The target is the archaeal ribosome maturation protein SDO1/SBDS C-terminal domain-containing protein.

Target sequence: MIPLSFEPIRIAFRIPAEAYGGAGKLLRKYMDKEEWLSNGDWACIIECPPGYASSLIGKVNGITNKAEIKEL

Starting nanobody, numbered sequentially along the chain: QVQLVESGGGLVQAGGSLRLSCAASGFTVSTASFRWYRQAPGKEREWVAAINGGGGITYYADSVKGRFTISRDNAKNTVYLQMNSLKPEDTAVYYCNVILLYTFDNIERYWGQGTQVTVSA

Structure prediction before any mutation:
């Protein structure tokens, strides 16, 4: 059970194209914005409760070791 | 140009209800993440509620959970805060906020001017 009382945080991801299928499926319900970059990478910003952040980041890192991840 | 205009504030007795509106222009509301904040005199601005752009997931501060509801009407480019069971401690200026993504490294935050809510005992 994730506490809903804390202000959600924003996390930016840059994901290589080959990992988009897995990462996109994982992140879509939290997604605020997304775009395809000129180099073919997929970028998005998600919003989630702070308690979810490490789990989501860990799952992305399990899909690819090439993601760039930035807490905003 | 991005604009947020809050309305619907006013004076209400404790136990009453108000619905705040945040009319948005200059961007697409249906995919944007909105938040409501409030600031009482002499206090720090505090977060109240959020609605994300992707799935419509909503979040609430403990102090308002069960009493306030954030929603949006994409046809009207408007976000609402329905406030029920109001208490004197809900007295504050309420602000609408949006965050827009331009690029991976460039986001911008926009604020409305606020609307005053006063809850009398």
């Amino acid at each position: 059970m994730i506490p809903l009382s804390f202000e959600p945080i924003r996390i930016a991801f840059r994901i290589p194209a080959e990992a988009y299928g897995g990462a996109g499926k994982l992140l879509r319900k939290y997604m605020d914005k997304e775009e395809w970059l000129s180099n073919g990478d997929w970028a998005c910003i998600i919003e989630c409760p702070p308690g979810y952040a490490s789990s989501l980041i860990g799952k992305v890192n399990g899909i690819t070791n090439k993601a760039e991840i930035k807490e905003l | 140009q991005v604009q947020l205009v809050e309305s619907g504030g006013g004076l209400v007795q404790a136990g009453g209800s108000l619905r705040l509106s945040c009319a948005a222009s200059g961007f697409t509301v249906s995919t944007a993440s909105f938040r409501w904040y409030r600031q009482a005199p002499g206090k720090e601005r505090e977060w109240v509620a959020a609605i994300n752009g992707g799935g419509g997931i909503t979040y609430y501060a403990d102090s308002v959970k069960g009493r306030f509801t954030i929603s949006r009407d994409n046809a009207k480019n408007t976000v609402y805060l329905q406030m029920n069971s109001l208490k004197p401690e809900d007295t504050a200026v309420y602000y609408c906020n949006v965050i827009l993504l331009y690029t991976f490294d460039n986001i911008e935050r926009y604020w409305g001017q606020g609307t005053q809510v006063t809850v009398s005992a």

All structures and binding changes described here are computed predictions, not measurements.

## Candidate 1: R35S+L101F+I107P

Set against the starting design, the R35S+L101F+I107P variant is a weaker predicted binder, with no reliable placement on the target. Binder Arg35, in CDR1, originally forms salt bridges with target Glu7 and Glu47 and a hydrogen bond to the Pro8 backbone. Serine is uncharged and probably too short to replace these. The CDR3 mutations also alter residues resting against target Lys33 and Ile45 (Leu101) and Leu72 (Ile107), so the cause cannot be isolated.

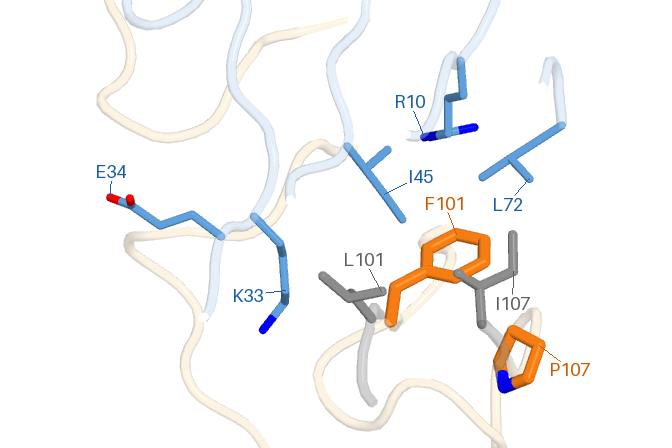
L101F and I107P are laid onto the earlier pose near target Lys33, Ile45 and Leu72, with old side chains gray, new ones orange and target residues blue. In every panel, a dashed line is a polar contact in that particular model; the description keeps to bonds found in a majority of the models.

## Candidate 2: R35G+N52Y

If R35G+N52Y were made, predicted binding would be compromised. No dependable complex emerges. Glycine removes the binder arginine that bridges two target glutamates, a plausible cause. In CDR2, a bulky tyrosine also replaces Asn52, which only grazes target Lys29 and Glu47.

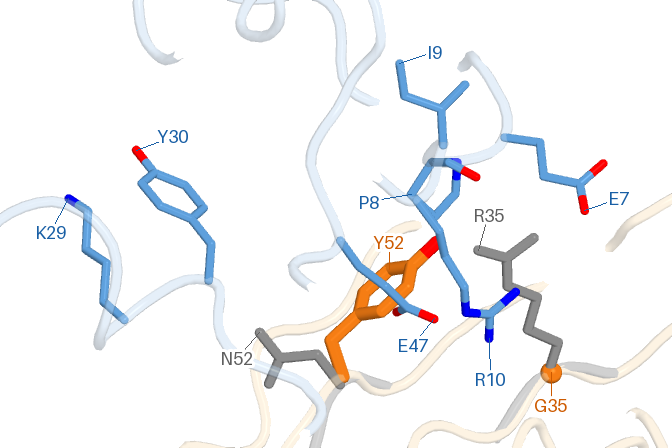
N52Y and R35G are laid onto the earlier pose near target Glu7, Pro8, Lys29 and Glu47.

## Candidate 3: A50F

With A50F, the nanobody is expected to bind less strongly. Binder Ala50, in CDR2, lies against target Pro8, as do its neighbors Trp47 and Tyr59. The variant's position is uncertain, but this single mutation suggests that there is room for a methyl group and not for a phenyl ring.

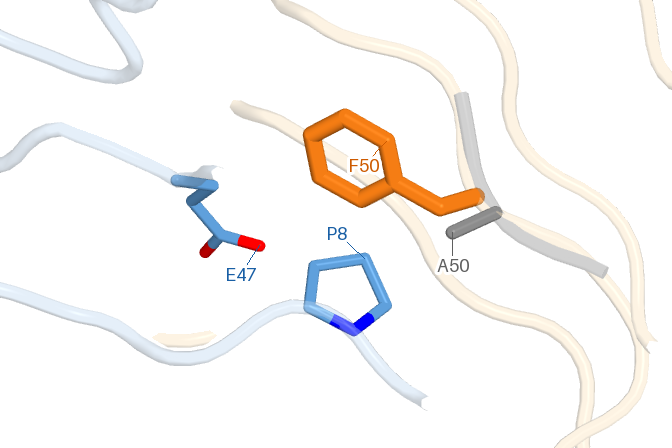
A50F is shown with target Pro8 and Glu47.

## Candidate 4: Y59W+F104W

The prediction for Y59W+F104W is essentially unchanged binding. In CDR2, Trp59 keeps the tyrosine's contact with target Pro8 and trades Pro49 for Glu47. In CDR3, Phe104 lies across target strand residues Ala12, Phe13, Arg14, Ala43, Glu68 and Lys70. Trp104 retains all but Ala43 and adds hydrogen bonds to Glu68 and, through the backbone, Lys70. Both sites seem to accept a larger aromatic ring, but the starting design remains the current lead.

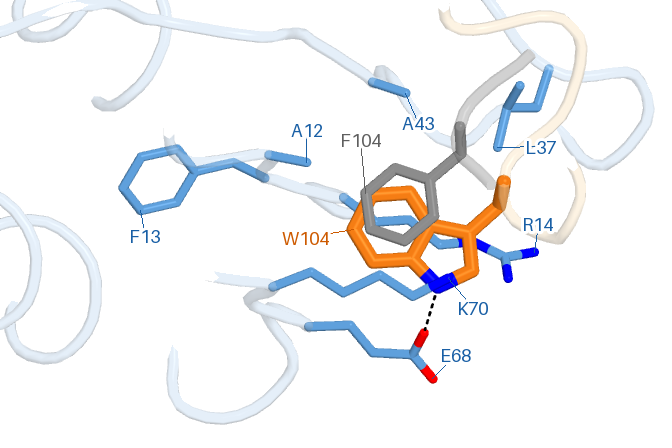
F104W is shown with target Ala12, Phe13, Arg14, Glu68 and Lys70.

## Candidate 5: S33D+F104I

The S33D+F104I variant is predicted to lose affinity, and its binding mode is unresolved. Binder Ser33, in CDR1, hydrogen-bonds to target Arg10 and Glu47 and to Asp32 through the backbone. An aspartate here would bring negative charge close to those acids, while isoleucine at 104 lacks the flat face of phenylalanine. Either could account for the loss.

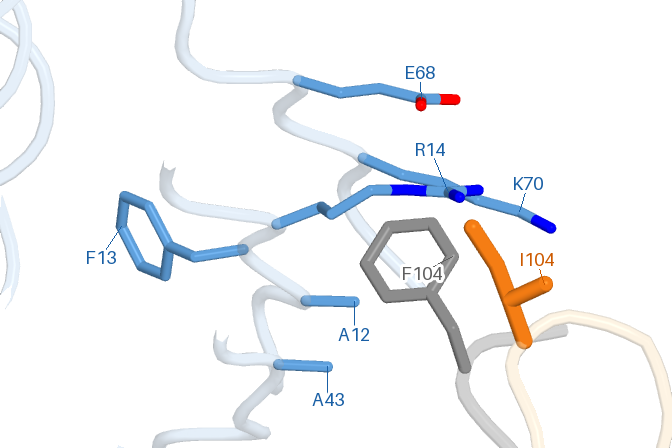
F104I is laid onto the earlier pose near target Ala12, Phe13, Arg14 and Lys70.

## Candidate 6: F104A

Compared with the current lead, F104A is a weaker binder in the model and finds no clear seat on the target. Alanine removes the ring that covers the strand surface around target Ala12, Phe13 and Arg14. With nothing else changed, the result points to binder Phe104 as an anchor.

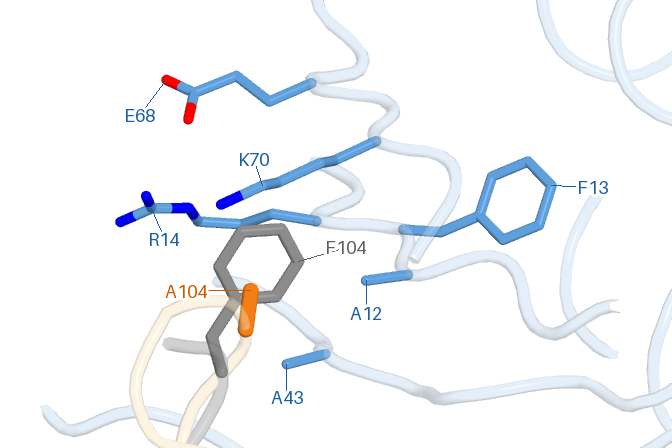
F104A is shown with target Ala12, Phe13, Arg14, Ala43, Glu68 and Lys70.

## Candidate 7: A50Y+L100A

Making A50Y+L100A would be expected to impair binding. No trustworthy arrangement is found. Binder Leu100, in CDR3, only brushes target Lys33, although it could help shape its loop. Crowding of target Pro8 by Tyr50 is the likelier explanation, given the effect of phenylalanine there.

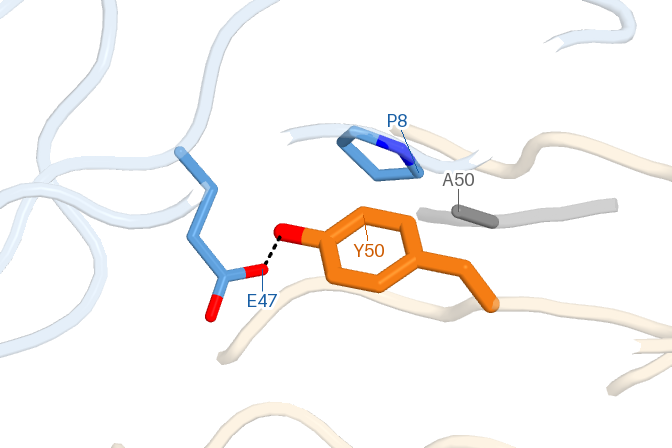
A50Y is shown with target Pro8 and Glu47.

## Candidate 8: R35Y+I57V+D105N

Carrying R35Y+I57V+D105N, the nanobody is predicted to bind less strongly, with its orientation left in doubt. Binder Ile57 and Asp105 make only marginal contact with target Lys29 and Lys70, respectively. Suspicion therefore falls on position 35, where tyrosine offers bulk and a hydroxyl but no positive charge for target Glu7 and Glu47.

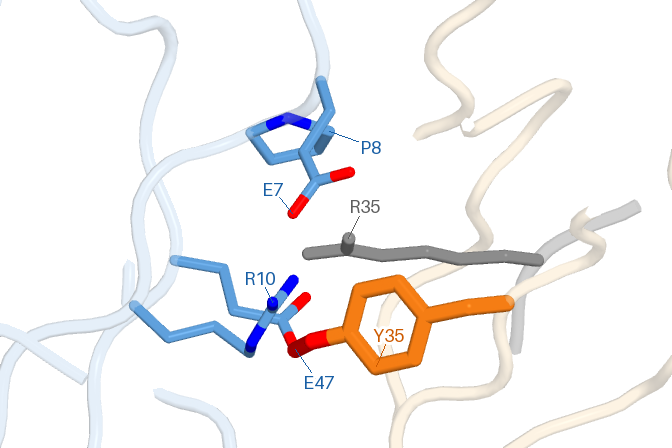
R35Y is shown with target Glu7, Pro8, Arg10 and Glu47.

## Candidate 9: T103G

For T103G, the computed result is improved binding. Binder Thr103 skims target Glu35, and Gly103 just as lightly meets Lys33. Elsewhere, binder Arg109 is no longer close to the like-charged target Arg10, and binder Ser33 loses its packing against target Asp32. The contacts do not clearly explain the gain, though glycine may let CDR3 bend more easily beside Phe104. This candidate becomes the current lead.

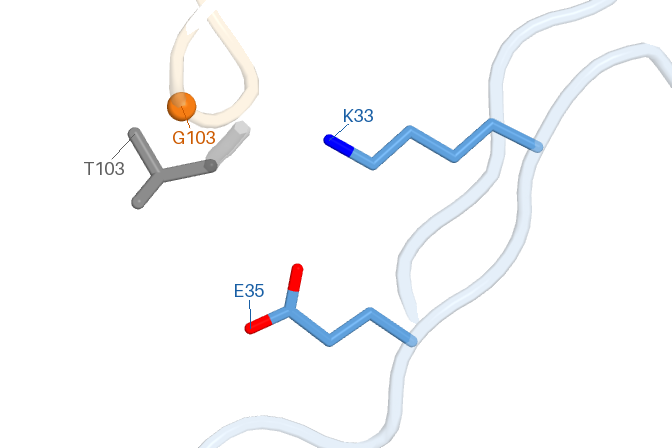
T103G is shown with target Lys33 and Glu35.

## Candidate 10: S30V+G54R

The S30V+G54R variant should, by prediction, keep about the affinity of the current lead. Binder position 30 has no lasting target contact as either serine or valine. In CDR2, Arg54 preserves the glycine's backbone hydrogen bond to target Asp32, leans against that residue and forms a salt bridge with Glu34. Exposed salt bridges often yield little because water competes for both charges, which may apply here. Neither mutation is carried forward from this candidate.

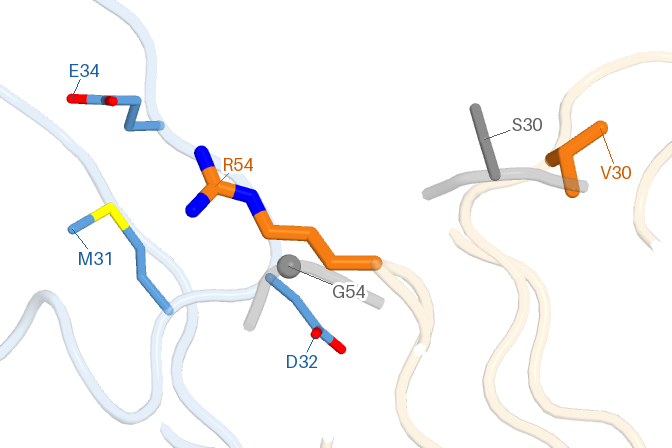
G54R and S30V are shown with target Met31, Asp32 and Glu34.

## Candidate 11: A32W+I99V+L101V

Relative to the current lead, A32W+I99V+L101V is a stronger predicted binder. Binder Ala32 has no steady partner, whereas Trp32 lies against target Lys33, whose long aliphatic stem suits an aromatic face. Val99 maintains the contact with target Arg10, and Val101 keeps Ile45 while giving up Lys33. Binder Arg35, Tyr59 and Asp62 also gain contacts with target Arg10, Glu47 and Ser5, respectively. The smaller CDR3 side chains may make room for the tryptophan, but credit belongs to the set, which forms the new lead.

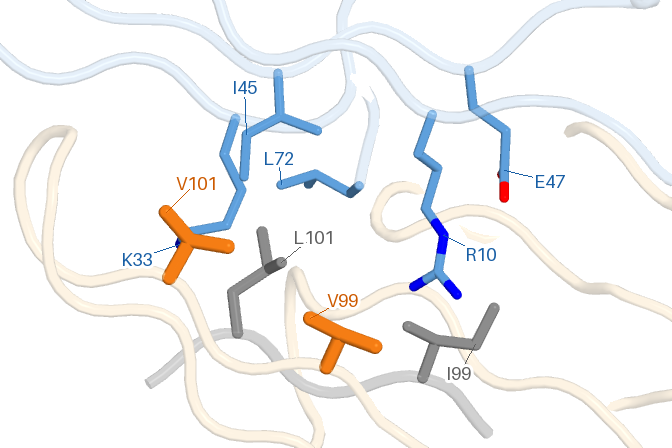
L101V and I99V are shown with target Arg10, Lys33 and Ile45.

## Candidate 12: G54M+F104K

If G54M+F104K were introduced, modelled binding would be severely compromised. Binder Met54 spreads along target Met31 through Glu34, where glycine scarcely reaches Asp32. Lys104, however, loses the phenylalanine's packing and its backbone hydrogen bond to target Lys70, and sets a positive charge near Arg14. Binder Gly103 also loses a backbone hydrogen bond to target Glu35. New hydrogen bonds from binder Ser33 and Val101 do not appear to offset the missing ring.

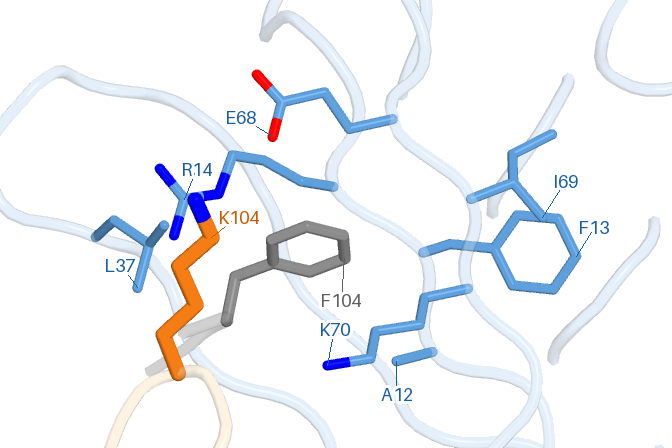
F104K is shown with target Ala12, Phe13, Arg14, Glu68 and Lys70.

## Candidate 13: Y59H+F104E

With Y59H+F104E, the nanobody is expected to bind far less strongly, and no convincing complex forms. Histidine offers a smaller, more polar ring where binder Tyr59 meets target Pro8 and Glu47. Glu104 might in principle pair with target Arg14 or Lys70, but it would also approach Glu68 and probably cannot cover the strands as an aromatic ring does.

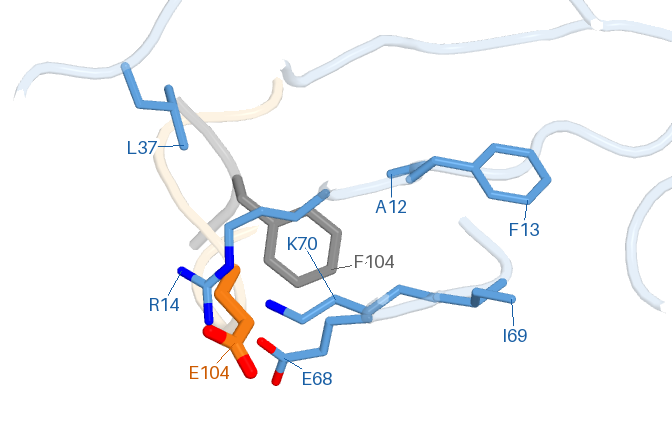
F104E is laid onto the earlier pose near target Phe13, Arg14, Glu68 and Lys70.

## Candidate 14: W32V+S33T

The predicted verdict on W32V+S33T is much poorer binding, without a settled orientation. Valine removes the broad surface that binder Trp32 presents to target Lys33. Threonine retains the hydroxyl with which binder Ser33 bonds to target Glu47, but its extra methyl may crowd the site. The two effects cannot be separated.

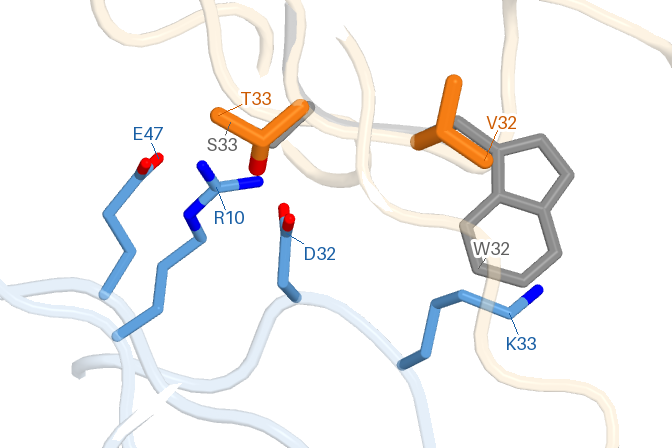
S33T and W32V are laid onto the earlier pose near target Arg10, Asp32, Lys33 and Glu47.

## Candidate 15: T31G+G54R

The T31G+G54R variant is computed to gain affinity. In CDR1, Gly31 gives up the threonine's hydrogen bond to target Lys33 and stays in only faint contact. Binder Arg54 now hydrogen-bonds to the target Met31 backbone and engages Asp32 through packing and a backbone hydrogen bond, while binder Tyr59 loses target Glu47. G54R brought no gain alongside S30V, so the benefit may come from Gly31 or depend on the altered surroundings. Both mutations enter the current lead.

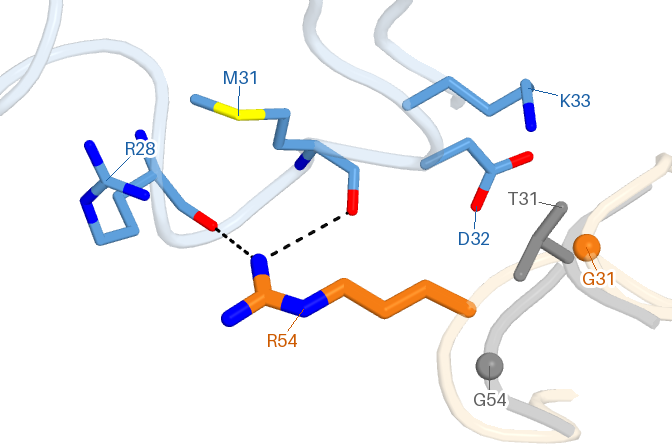
G54R and T31G are shown with target Arg28, Met31, Asp32 and Lys33.

## Candidate 16: A50K+Y59Q

Set against the current lead, A50K+Y59Q is a far weaker predicted binder and cannot be placed with any assurance. Both binder positions normally touch target Pro8. Lysine puts a long, charged chain into a space that seems sized for alanine, and glutamine removes an aromatic ring, a natural partner for proline.

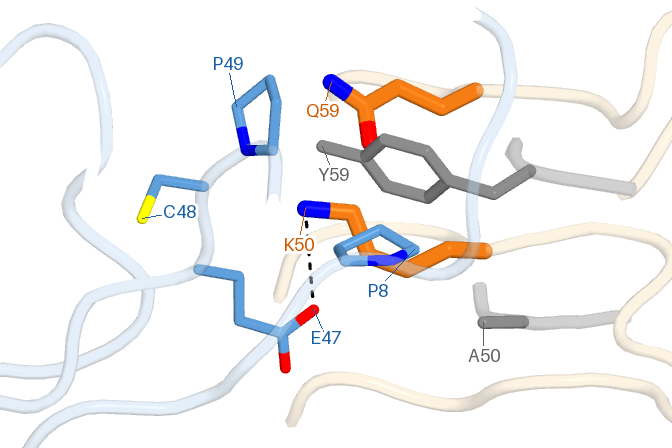
A50K and Y59Q are shown with target Pro8, Glu47 and Pro49.

## Candidate 17: R35L+F104D

Were R35L+F104D made, binding would be expected to suffer greatly. The complex is again poorly defined. Leucine at binder position 35 cannot form salt bridges with target Glu7 and Glu47, and a short, charged aspartate at 104 is ill suited to covering target Ala12 and Phe13. Both apparent anchors are lost together.

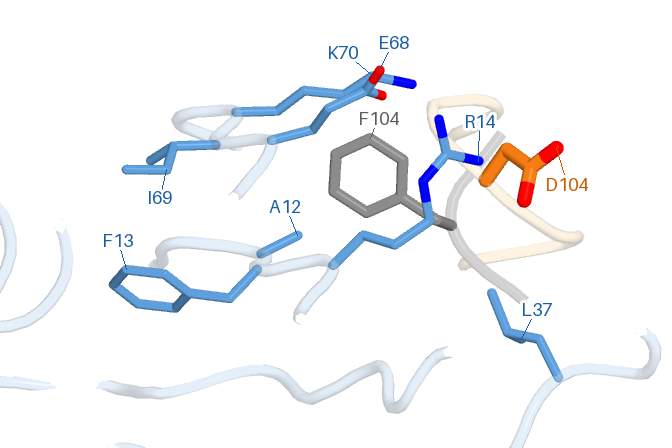
F104D is laid onto the earlier pose near target Ala12, Phe13, Arg14 and Lys70.

## Candidate 18: S33G+D105E

With S33G+D105E, the nanobody is predicted to bind more strongly. Binder Gly33 forfeits the serine's hydrogen bond to target Glu47. Yet Gly31 gains a backbone-to-backbone hydrogen bond with target Lys33, Trp32 reaches Ile45, and Arg54 settles against Met31, suggesting that CDR1 fits more closely without the side chain. Binder Glu105 keeps the aspartate's salt bridge to target Lys70, though it nears the like-charged Glu68. Binder Arg54 loses its backbone bond to target Asp32, and Val101 and Phe104 lose touch with Leu72 and Ile69, respectively. The pair is carried forward, with neither mutation tested alone.

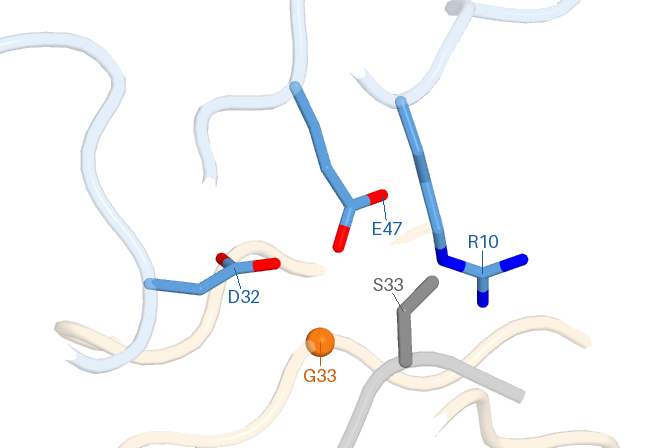
S33G is shown with target Arg10, Asp32 and Glu47.

## Candidate 19: Y59H+G103V

For Y59H+G103V, the model indicates poorer binding. Binder His59 holds target Pro8 but loses Pro49. Val103 lacks the glycine's backbone hydrogen bond to target Glu35 and only grazes Glu35 and Leu37. Binder Trp32 also parts from target Ile45, and Asn97 loses a hydrogen bond to target Arg10. Like threonine, valine is branched and may restrict this loop, although His59 could share the blame. The current lead stands.

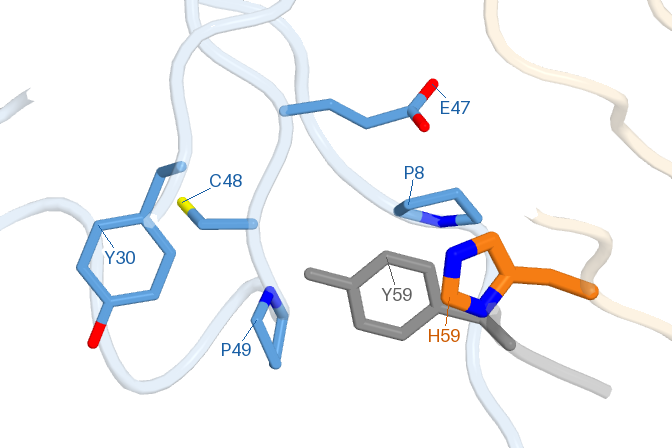
Y59H is shown with target Pro8, Glu47 and Pro49.

## What the target wants

The best design is candidate 18, carrying T31G+A32W+S33G+G54R+I99V+L101V+T103G+D105E. It has a confidently modelled interface and is predicted to bind far better than the starting nanobody.

Final sequence: QVQLVESGGGLVQAGGSLRLSCAASGFTVSGWGFRWYRQAPGKEREWVAAINGRGGITYYADSVKGRFTISRDNAKNTVYLQMNSLKPEDTAVYYCNVVLVYGFENIERYWGQGTQVTVSA

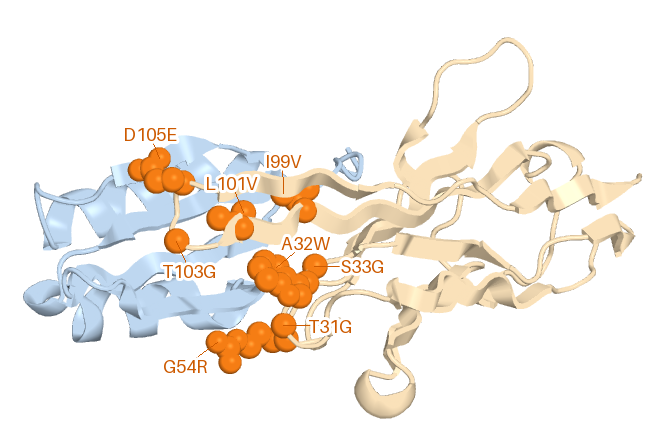
The final complex is shown with the target pale blue, the binder pale orange and the side chains that differ from the start as orange spheres.

The predictions favor a large aromatic residue at binder position 104, on the target strands around Ala12, Phe13 and Arg14. They also favor arginine at 35, paired with target Glu7 and Glu47, although it was replaced only alongside other mutations. Around target Pro8, they prefer a small alanine at binder position 50, flanked by Trp47 and by tyrosine or tryptophan at 59. Framework residues Tyr37 and Asp62, never varied, add hydrogen bonds to target Glu7 and Ser5.

Near target Lys33, Glu35 and Ile45, the favored combination is binder Trp32 and Val101 with glycines at 31, 33 and 103, which appear to permit close backbone contact. Val99 against target Arg10, Arg54 near Met31 and Glu34, and Glu105 beside Lys70 complete the interface, though their individual value is unproven.

The predictions argue against bulk at binder position 50, loss of the positive charge at 35, small, aliphatic or charged residues at 104, and branched side chains at 103.